Side-chain edits in a minibinder against a thioredoxin domain-containing protein

The target is a thioredoxin domain-containing protein from Dothideomycetes.

Target sequence: MLRPTISLFRVLGKPIPTTSTHRAFSLFPSSARSHQNRIFDPVRQPNDLHTLTLLNAADNRTLITFWTASWCQTCQTIKPLIRKLIEEEKVGEQEGGLGFVEVLMDSTLLEDLPIRYRISSMPTLLAFSRQEAQFDTRLTRPEEMRNKDFLREWLVKEAQRGGRKGGGGGSMFGAKDDPEEKK

Starting binder sequence: NRKEEIRARIHLIFAKQFLADFIAKNDVTPEQAEEMARRAAEIFEESLRRELTPEEMVPRMRAAFERILQ

Co-folded model of the target and the binder:
Amino acid sequence: MLRPTISLFRVLGKPIPTTSTHRAFSLFPSSARSHQNRIFDPVRQPNDLHTLTLLNAADNRTLITFWTASWCQTCQTIKPLIRKLIEEEKVGEQEGGLGFVEVLMDSTLLEDLPIRYRISSMPTLLAFSRQEAQFDTRLTRPEEMRNKDFLREWLVKEAQRGGRKGGGGGSMFGAKDDPEEKK
Amino acid sequence: NRKEEIRARIHLIFAKQFLADFIAKNDVTPEQAEEMARRAAEIFEESLRRELTPEEMVPRMRAAFERILQ
């Protein structure tokens, strides 16, 4: 009951109708790329994070931020686990993809970023969807971040915020016939 | 003053997590842990007063905690 994974997989088991990706430019690799997980270079200053939230929002990809410092042993224990799930096991790619970035809280250029995003402990995992921080689902308990099954399920749920047809409801073509955007 | 609140919050996050990591890494007695917590609070307050960065605060805490283990 804690993990109703089967219900979640009902959504995941349905291939998202890529739908009209057979248009000349809709076959352009954007749909494959928008579902691929991405690892980004660490955030060291506020503009780095702002740029990444824009980039991932453009692909309707959830951005996972991991708030760390170089000296944090707990963070160094958790980091390889989350990178393995995202990079090697490709968790989230069936849903809409995940971006992943560390935010370096020991950067001298970070300014007020931790306060702006309500970071009150380290490590913290905080997702951004369409540039909005998802505070209600942030993880602050290291026990949860060390639990691979919990973390996998969390990553899947966060990825499910994105992955709507990229050219569909928010088509950047401006062409909104919308038969491809919806199923 | 808002800037001082921001600095204090970041210093506090660093101090708390470094203390927790140090205690978890070492087998400390409850008495040592309490002394480390007191030293952490003192170093945190001093770091704010001396305008040290959070990165400058961490080595001071490490040195103090290592002395307590002795």

Every structure and binding outcome described here is computed, not measured.

The first design puts glutamate in place of Asp21, in the binder's first helix. The aspartate rests against the target's Gln73 and hydrogen-bonds to Thr74 and to the backbone of both residues. According to the prediction, the edit makes the binder worse at holding the target. No reliable bound arrangement emerges. Since the charge is unchanged, the longer side chain probably overshoots its partners. The starting binder remains the current lead.

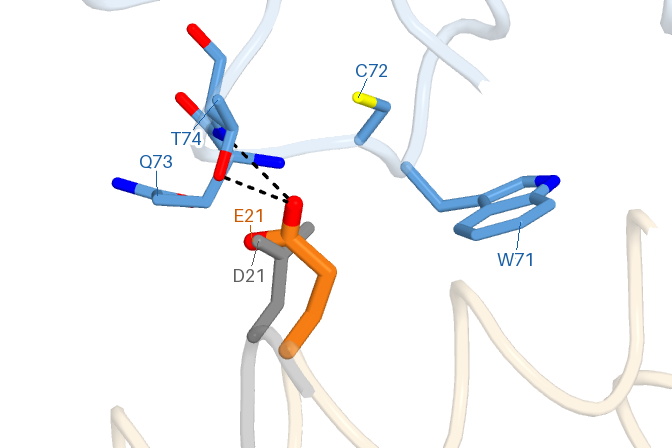
Glutamate (orange) in place of binder Asp21 (gray), with target Trp71, Cys72, Gln73 and Thr74 (blue). In every panel, a dashed line is a polar contact in that particular model; the text goes by what most predictions agree on, which may be fewer bonds.

The next design has tyrosine in place of Gln17, a first-helix residue that touches the target's Trp71 and Met122 and hydrogen-bonds to its Thr74. The result is a large loss of predicted affinity. The binder's placement becomes uncertain, perhaps because a rigid aromatic ring needs more room than this site offers.

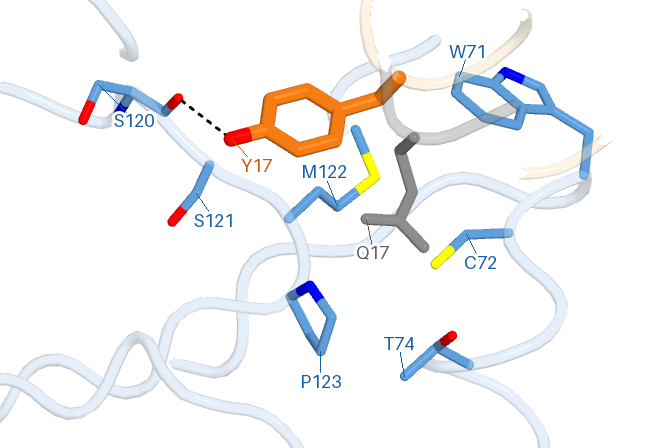
Tyrosine in place of binder Gln17, with target Trp71, Thr74 and Met122.

One helical turn earlier, asparagine goes in place of Ile13, which lies against the target's Met105, Ser120, Ser121 and Met122. Computationally, this binder compares very unfavorably with the current lead. It finds no well-defined position on the target. A polar amide is costly to remove from water and is probably a poor substitute for isoleucine's hydrocarbon surface.

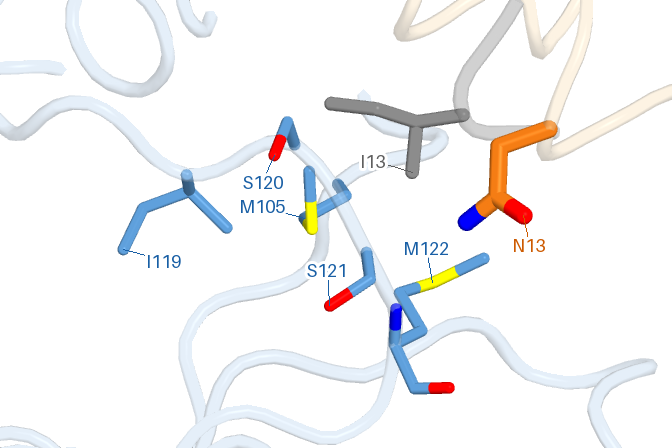
Asparagine in place of binder Ile13, with target Met105, Ser120, Ser121 and Met122.

Another design puts proline in place of Asp21, the hydrogen-bonding partner of the target's Gln73 and Thr74. The binder is predicted to be far worse at holding the target, and its contacts cannot be assigned with confidence. Proline lacks the carboxylate and tends to bend a helix, which may be why it costs more than glutamate.

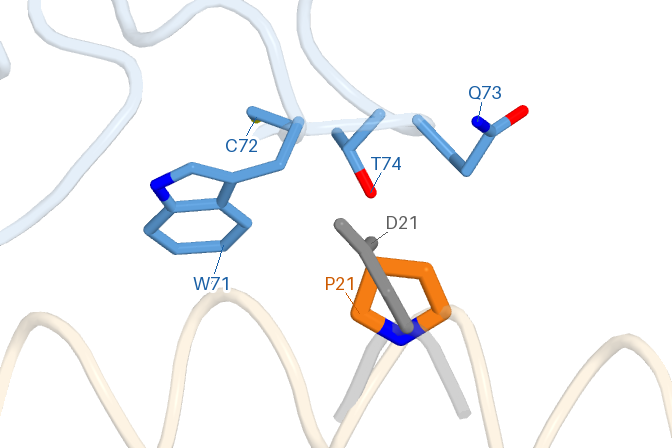
Proline in place of binder Asp21, overlaid on the earlier design's pose, with target Gln73 and Thr74.

Next comes serine in place of Gln17, the residue lying among the target's Trp71, Thr74 and Met122. This design brings a large gain in predicted affinity and becomes the current lead. Ser17 touches the target's Met122 and hydrogen-bonds to its backbone. Elsewhere, binder Asp21 picks up target Cys72 and binder Lys25 picks up target Gln73, while binder Ile6 and Ile13 lose touch with target Ile115 and Met105, respectively. The short side chain probably lets the helix settle into a better fit, with the hydroxyl within reach of the target's main chain.

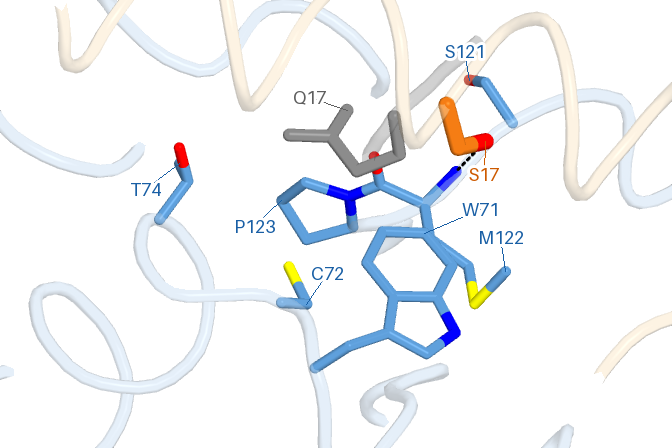
Serine in place of binder Gln17, with target Trp71, Thr74 and Met122.

The following design has threonine in place of Ser17, at that backbone contact with the target's Met122. In the computation, it binds much less favorably than the current lead. No dependable binding position is found. Threonine keeps the hydroxyl but adds a methyl branch beside it, so the result suggests a site with very little spare room.

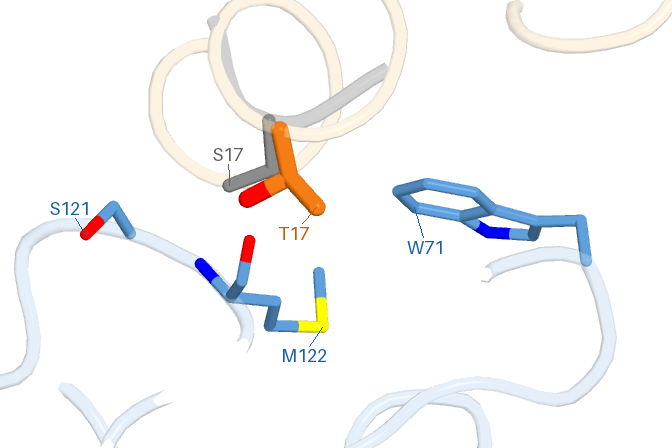
Threonine in place of binder Ser17, overlaid on the earlier design's pose, with target Trp71, Ser121 and Met122.

Farther along the first helix, asparagine goes in place of Lys25, which touches the target's Gln73 and hydrogen-bonds to its Thr77. The prediction is that this makes the binder better at holding the target, and Asn25 joins Ser17 in the current lead. The asparagine still meets Gln73 but directs its hydrogen bond to the target's Thr74. A shorter, less flexible side chain may reinforce the polar patch that binder Asp21 already engages.

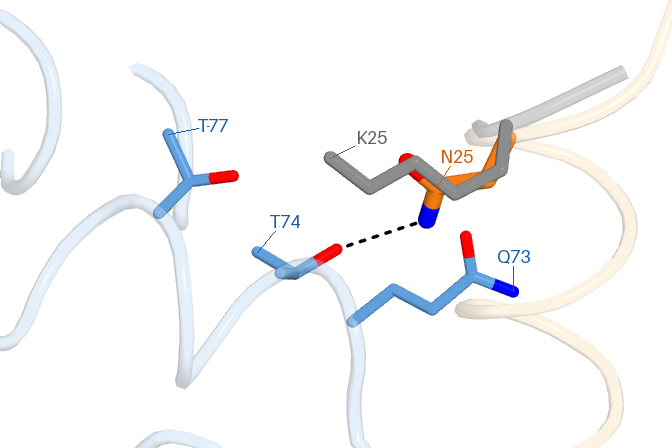
Asparagine in place of binder Lys25, with target Gln73, Thr74 and Thr77.

On this background comes asparagine in place of Ile13 again, with the isoleucine now contacting the target's Ile119, Ser120 and Ser121. Predicted affinity falls steeply. Asn13 reaches only Ser120 of the target, and binder Ser17 loses its hydrogen bond to the backbone of target Met122. Isoleucine's nonpolar bulk thus seems both to cover the surface and to keep the nearby serine in position.

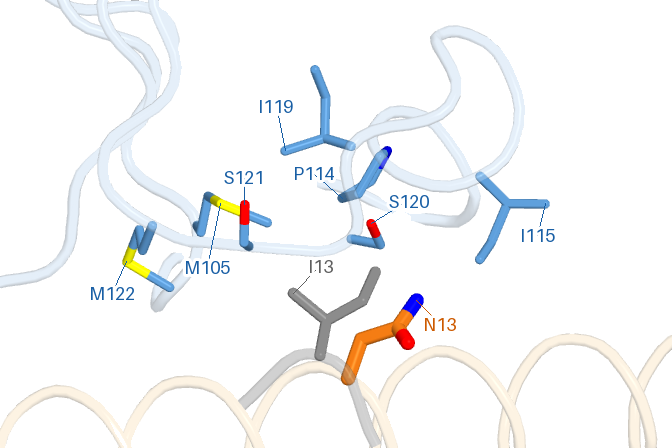
Asparagine in place of binder Ile13, with target Ile119, Ser120, Ser121 and Met122.

The next design has glutamine in place of Arg9, a first-helix residue that leans on the target's Ile115. Its computed binding is comparable to that of the current lead, which stays as it is. Gln9 also leans on Ile115, suggesting that this contact does not need a positive charge.

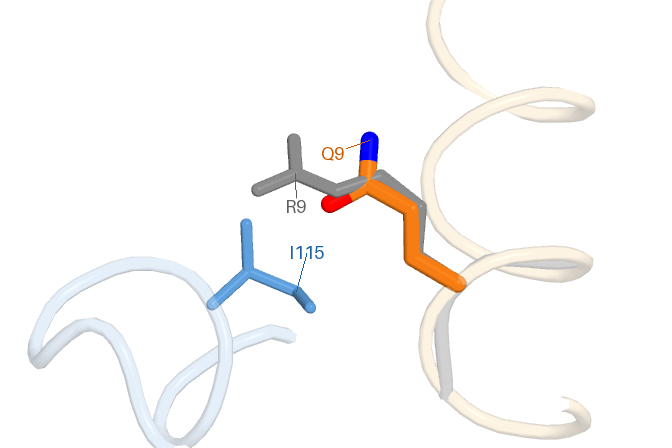
Glutamine in place of binder Arg9, with target Ile115.

In the binder's third helix, alanine goes in place of Pro54, which makes no consistent contact with the target. By the prediction, the binder is no better or worse at holding the target, so proline stays. Alanine makes no lasting contact either, and any effect on the helix apparently matters little to the interface.

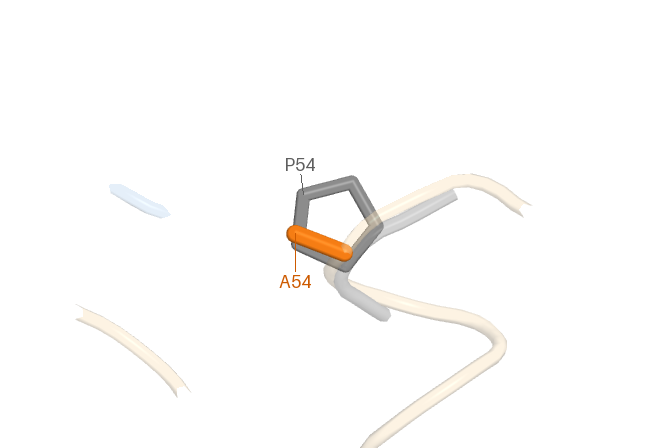
Alanine in place of binder Pro54, with no target residue near enough to be drawn.

A further design puts serine in place of Arg9, beside the target's Ile115. Predicted affinity is about level, and arginine is kept. Even the small serine maintains the contact with Ile115, so side-chain length appears to matter as little here as charge.

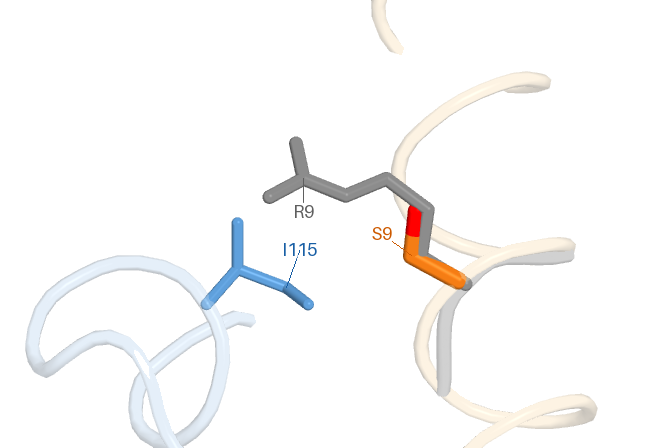
Serine in place of binder Arg9, with target Ile115.

Back in the third helix, asparagine goes in place of Glu55, which sits against the target's Asp106. Computationally, this binder compares favorably with the current lead and replaces it, carrying Ser17, Asn25 and Asn55 forward. Asn55 stays against Asp106 and adds a hydrogen bond to its backbone, while binder Ile6 loses a contact with target Asp112. The benefit could come from the new bond, from removing a negative charge beside another, or from both.

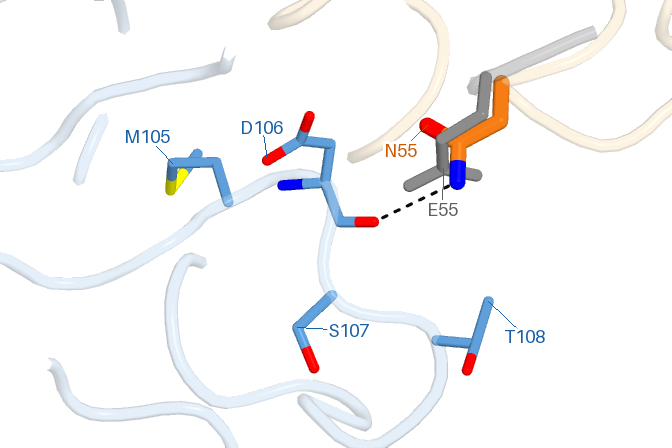
Asparagine in place of binder Glu55, with target Met105, Asp106, Ser107 and Thr108.

Next is aspartate in place of Phe18, whose ring extends from the first helix to the target's Trp71. The edit is predicted to leave the binder much worse at holding the target. The complex has no clear arrangement, probably because a small, charged group cannot replace the broad nonpolar surface that phenylalanine offers the tryptophan.

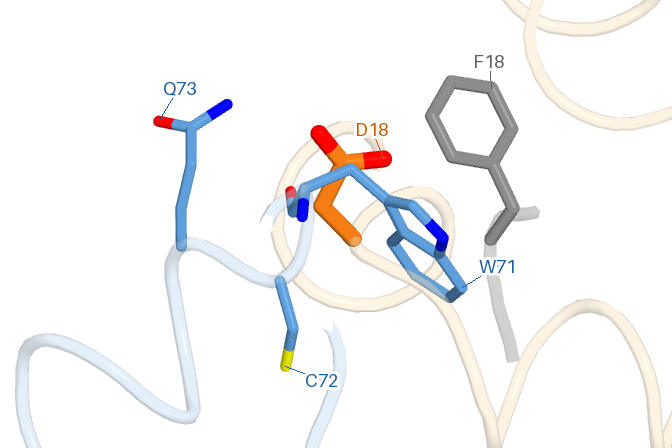
Aspartate in place of binder Phe18, overlaid on the earlier design's pose, with target Trp71, Cys72 and Gln73.

Another design has alanine in place of Ser17, the residue hydrogen-bonded to the backbone of the target's Met122. A large predicted loss of affinity follows. The binder sits differently, with Ala17 against the target's Arg118, Ile119 and Ser120. Small size alone seems insufficient. Taken with glutamine, tyrosine and threonine, alanine suggests that the position needs a hydroxyl on a short, unbranched side chain.

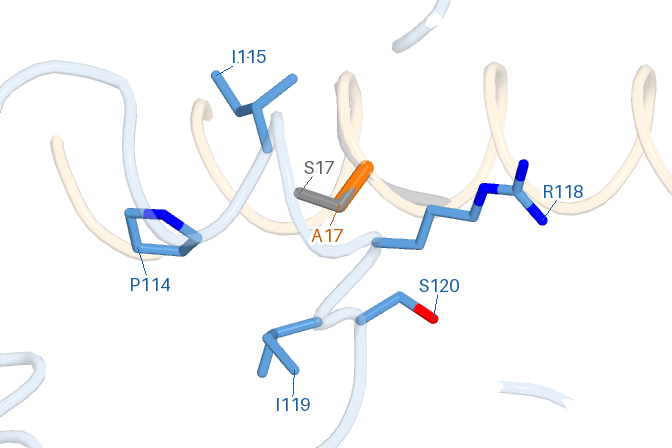
Alanine in place of binder Ser17, with the old binder overlaid on the new pose, near target Arg118, Ile119 and Ser120.

Isoleucine then goes in place of Val58, which meets the target's Trp71 from the third helix. In the computation, this design binds about as well as the current lead, and valine is retained. Ile58 also meets Trp71, so there seems to be room for a slightly larger nonpolar group but no reward for it.

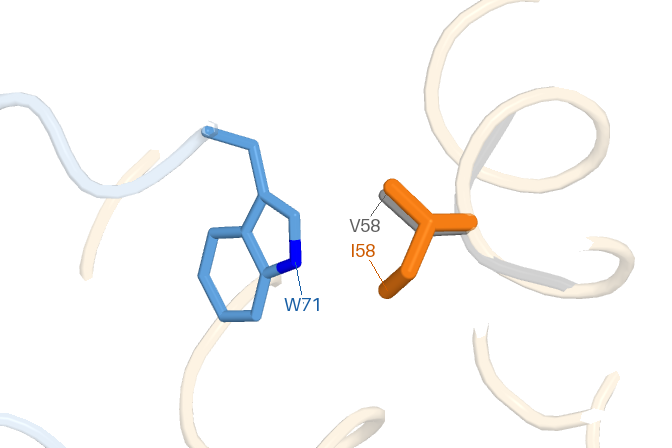
Isoleucine in place of binder Val58, with target Trp71.

At the same contact with the target's Trp71, a design puts glutamate in place of Val58. According to the prediction, this weakens the binder's hold on the target. Glu58 still touches Trp71, and binder Ile6 regains target Asp112, so the contacts alone do not explain the loss. A carboxylate may simply be less suited than valine or isoleucine to lying against an aromatic ring.

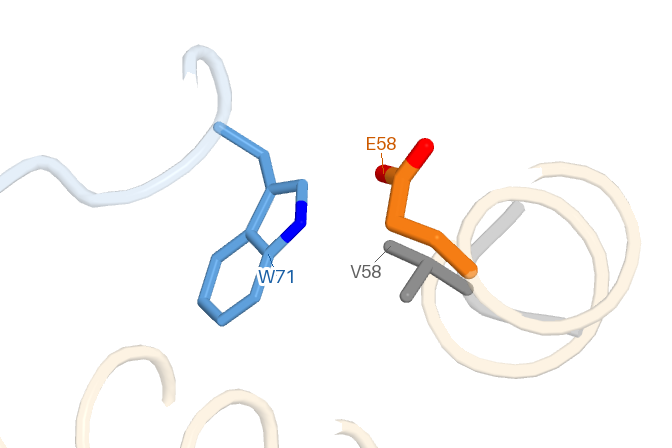
Glutamate in place of binder Val58, with target Trp71.

The best design overall has serine in place of Gln17, asparagine in place of Lys25 and asparagine in place of Glu55. It is predicted to bind far better than the starting binder, and its interface is modelled with confidence.

Final binder sequence: NRKEEIRARIHLIFAKSFLADFIANNDVTPEQAEEMARRAAEIFEESLRRELTPNEMVPRMRAAFERILQ

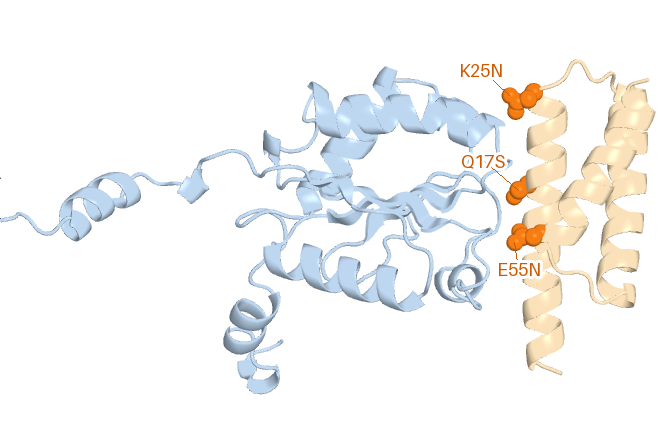
The whole final complex, with the target pale blue, the binder pale orange and the side chains that differ from the start as orange spheres.

For this target, the predictions favor a binder that brings short polar side chains to the target's backbone and supports them with nonpolar packing. The first helix carries most of the interface. They favor serine at binder position 17 for the backbone of target Met122, aspartate at 21 for the backbone of target Gln73 and Thr74, and asparagine at 25 for the same polar patch. On the third helix, neutral asparagine at 55 is preferred to glutamate beside target Asp106.

The favored nonpolar surface places binder Ile13 against target Ser120 and Ser121, and gathers binder Phe14, Phe18 and a valine or isoleucine at 58 around target Trp71. Phe14 also touches the target's Met105, Asp106 and Met122, although no design tests its importance. Binder positions 9 and 54 tolerate the replacements tried. The predictions argue against bulk, branching or loss of the hydroxyl at 17, a longer acid or proline at 21, a polar amide at 13, and negative charge at 18 or 58, facing the target's tryptophan.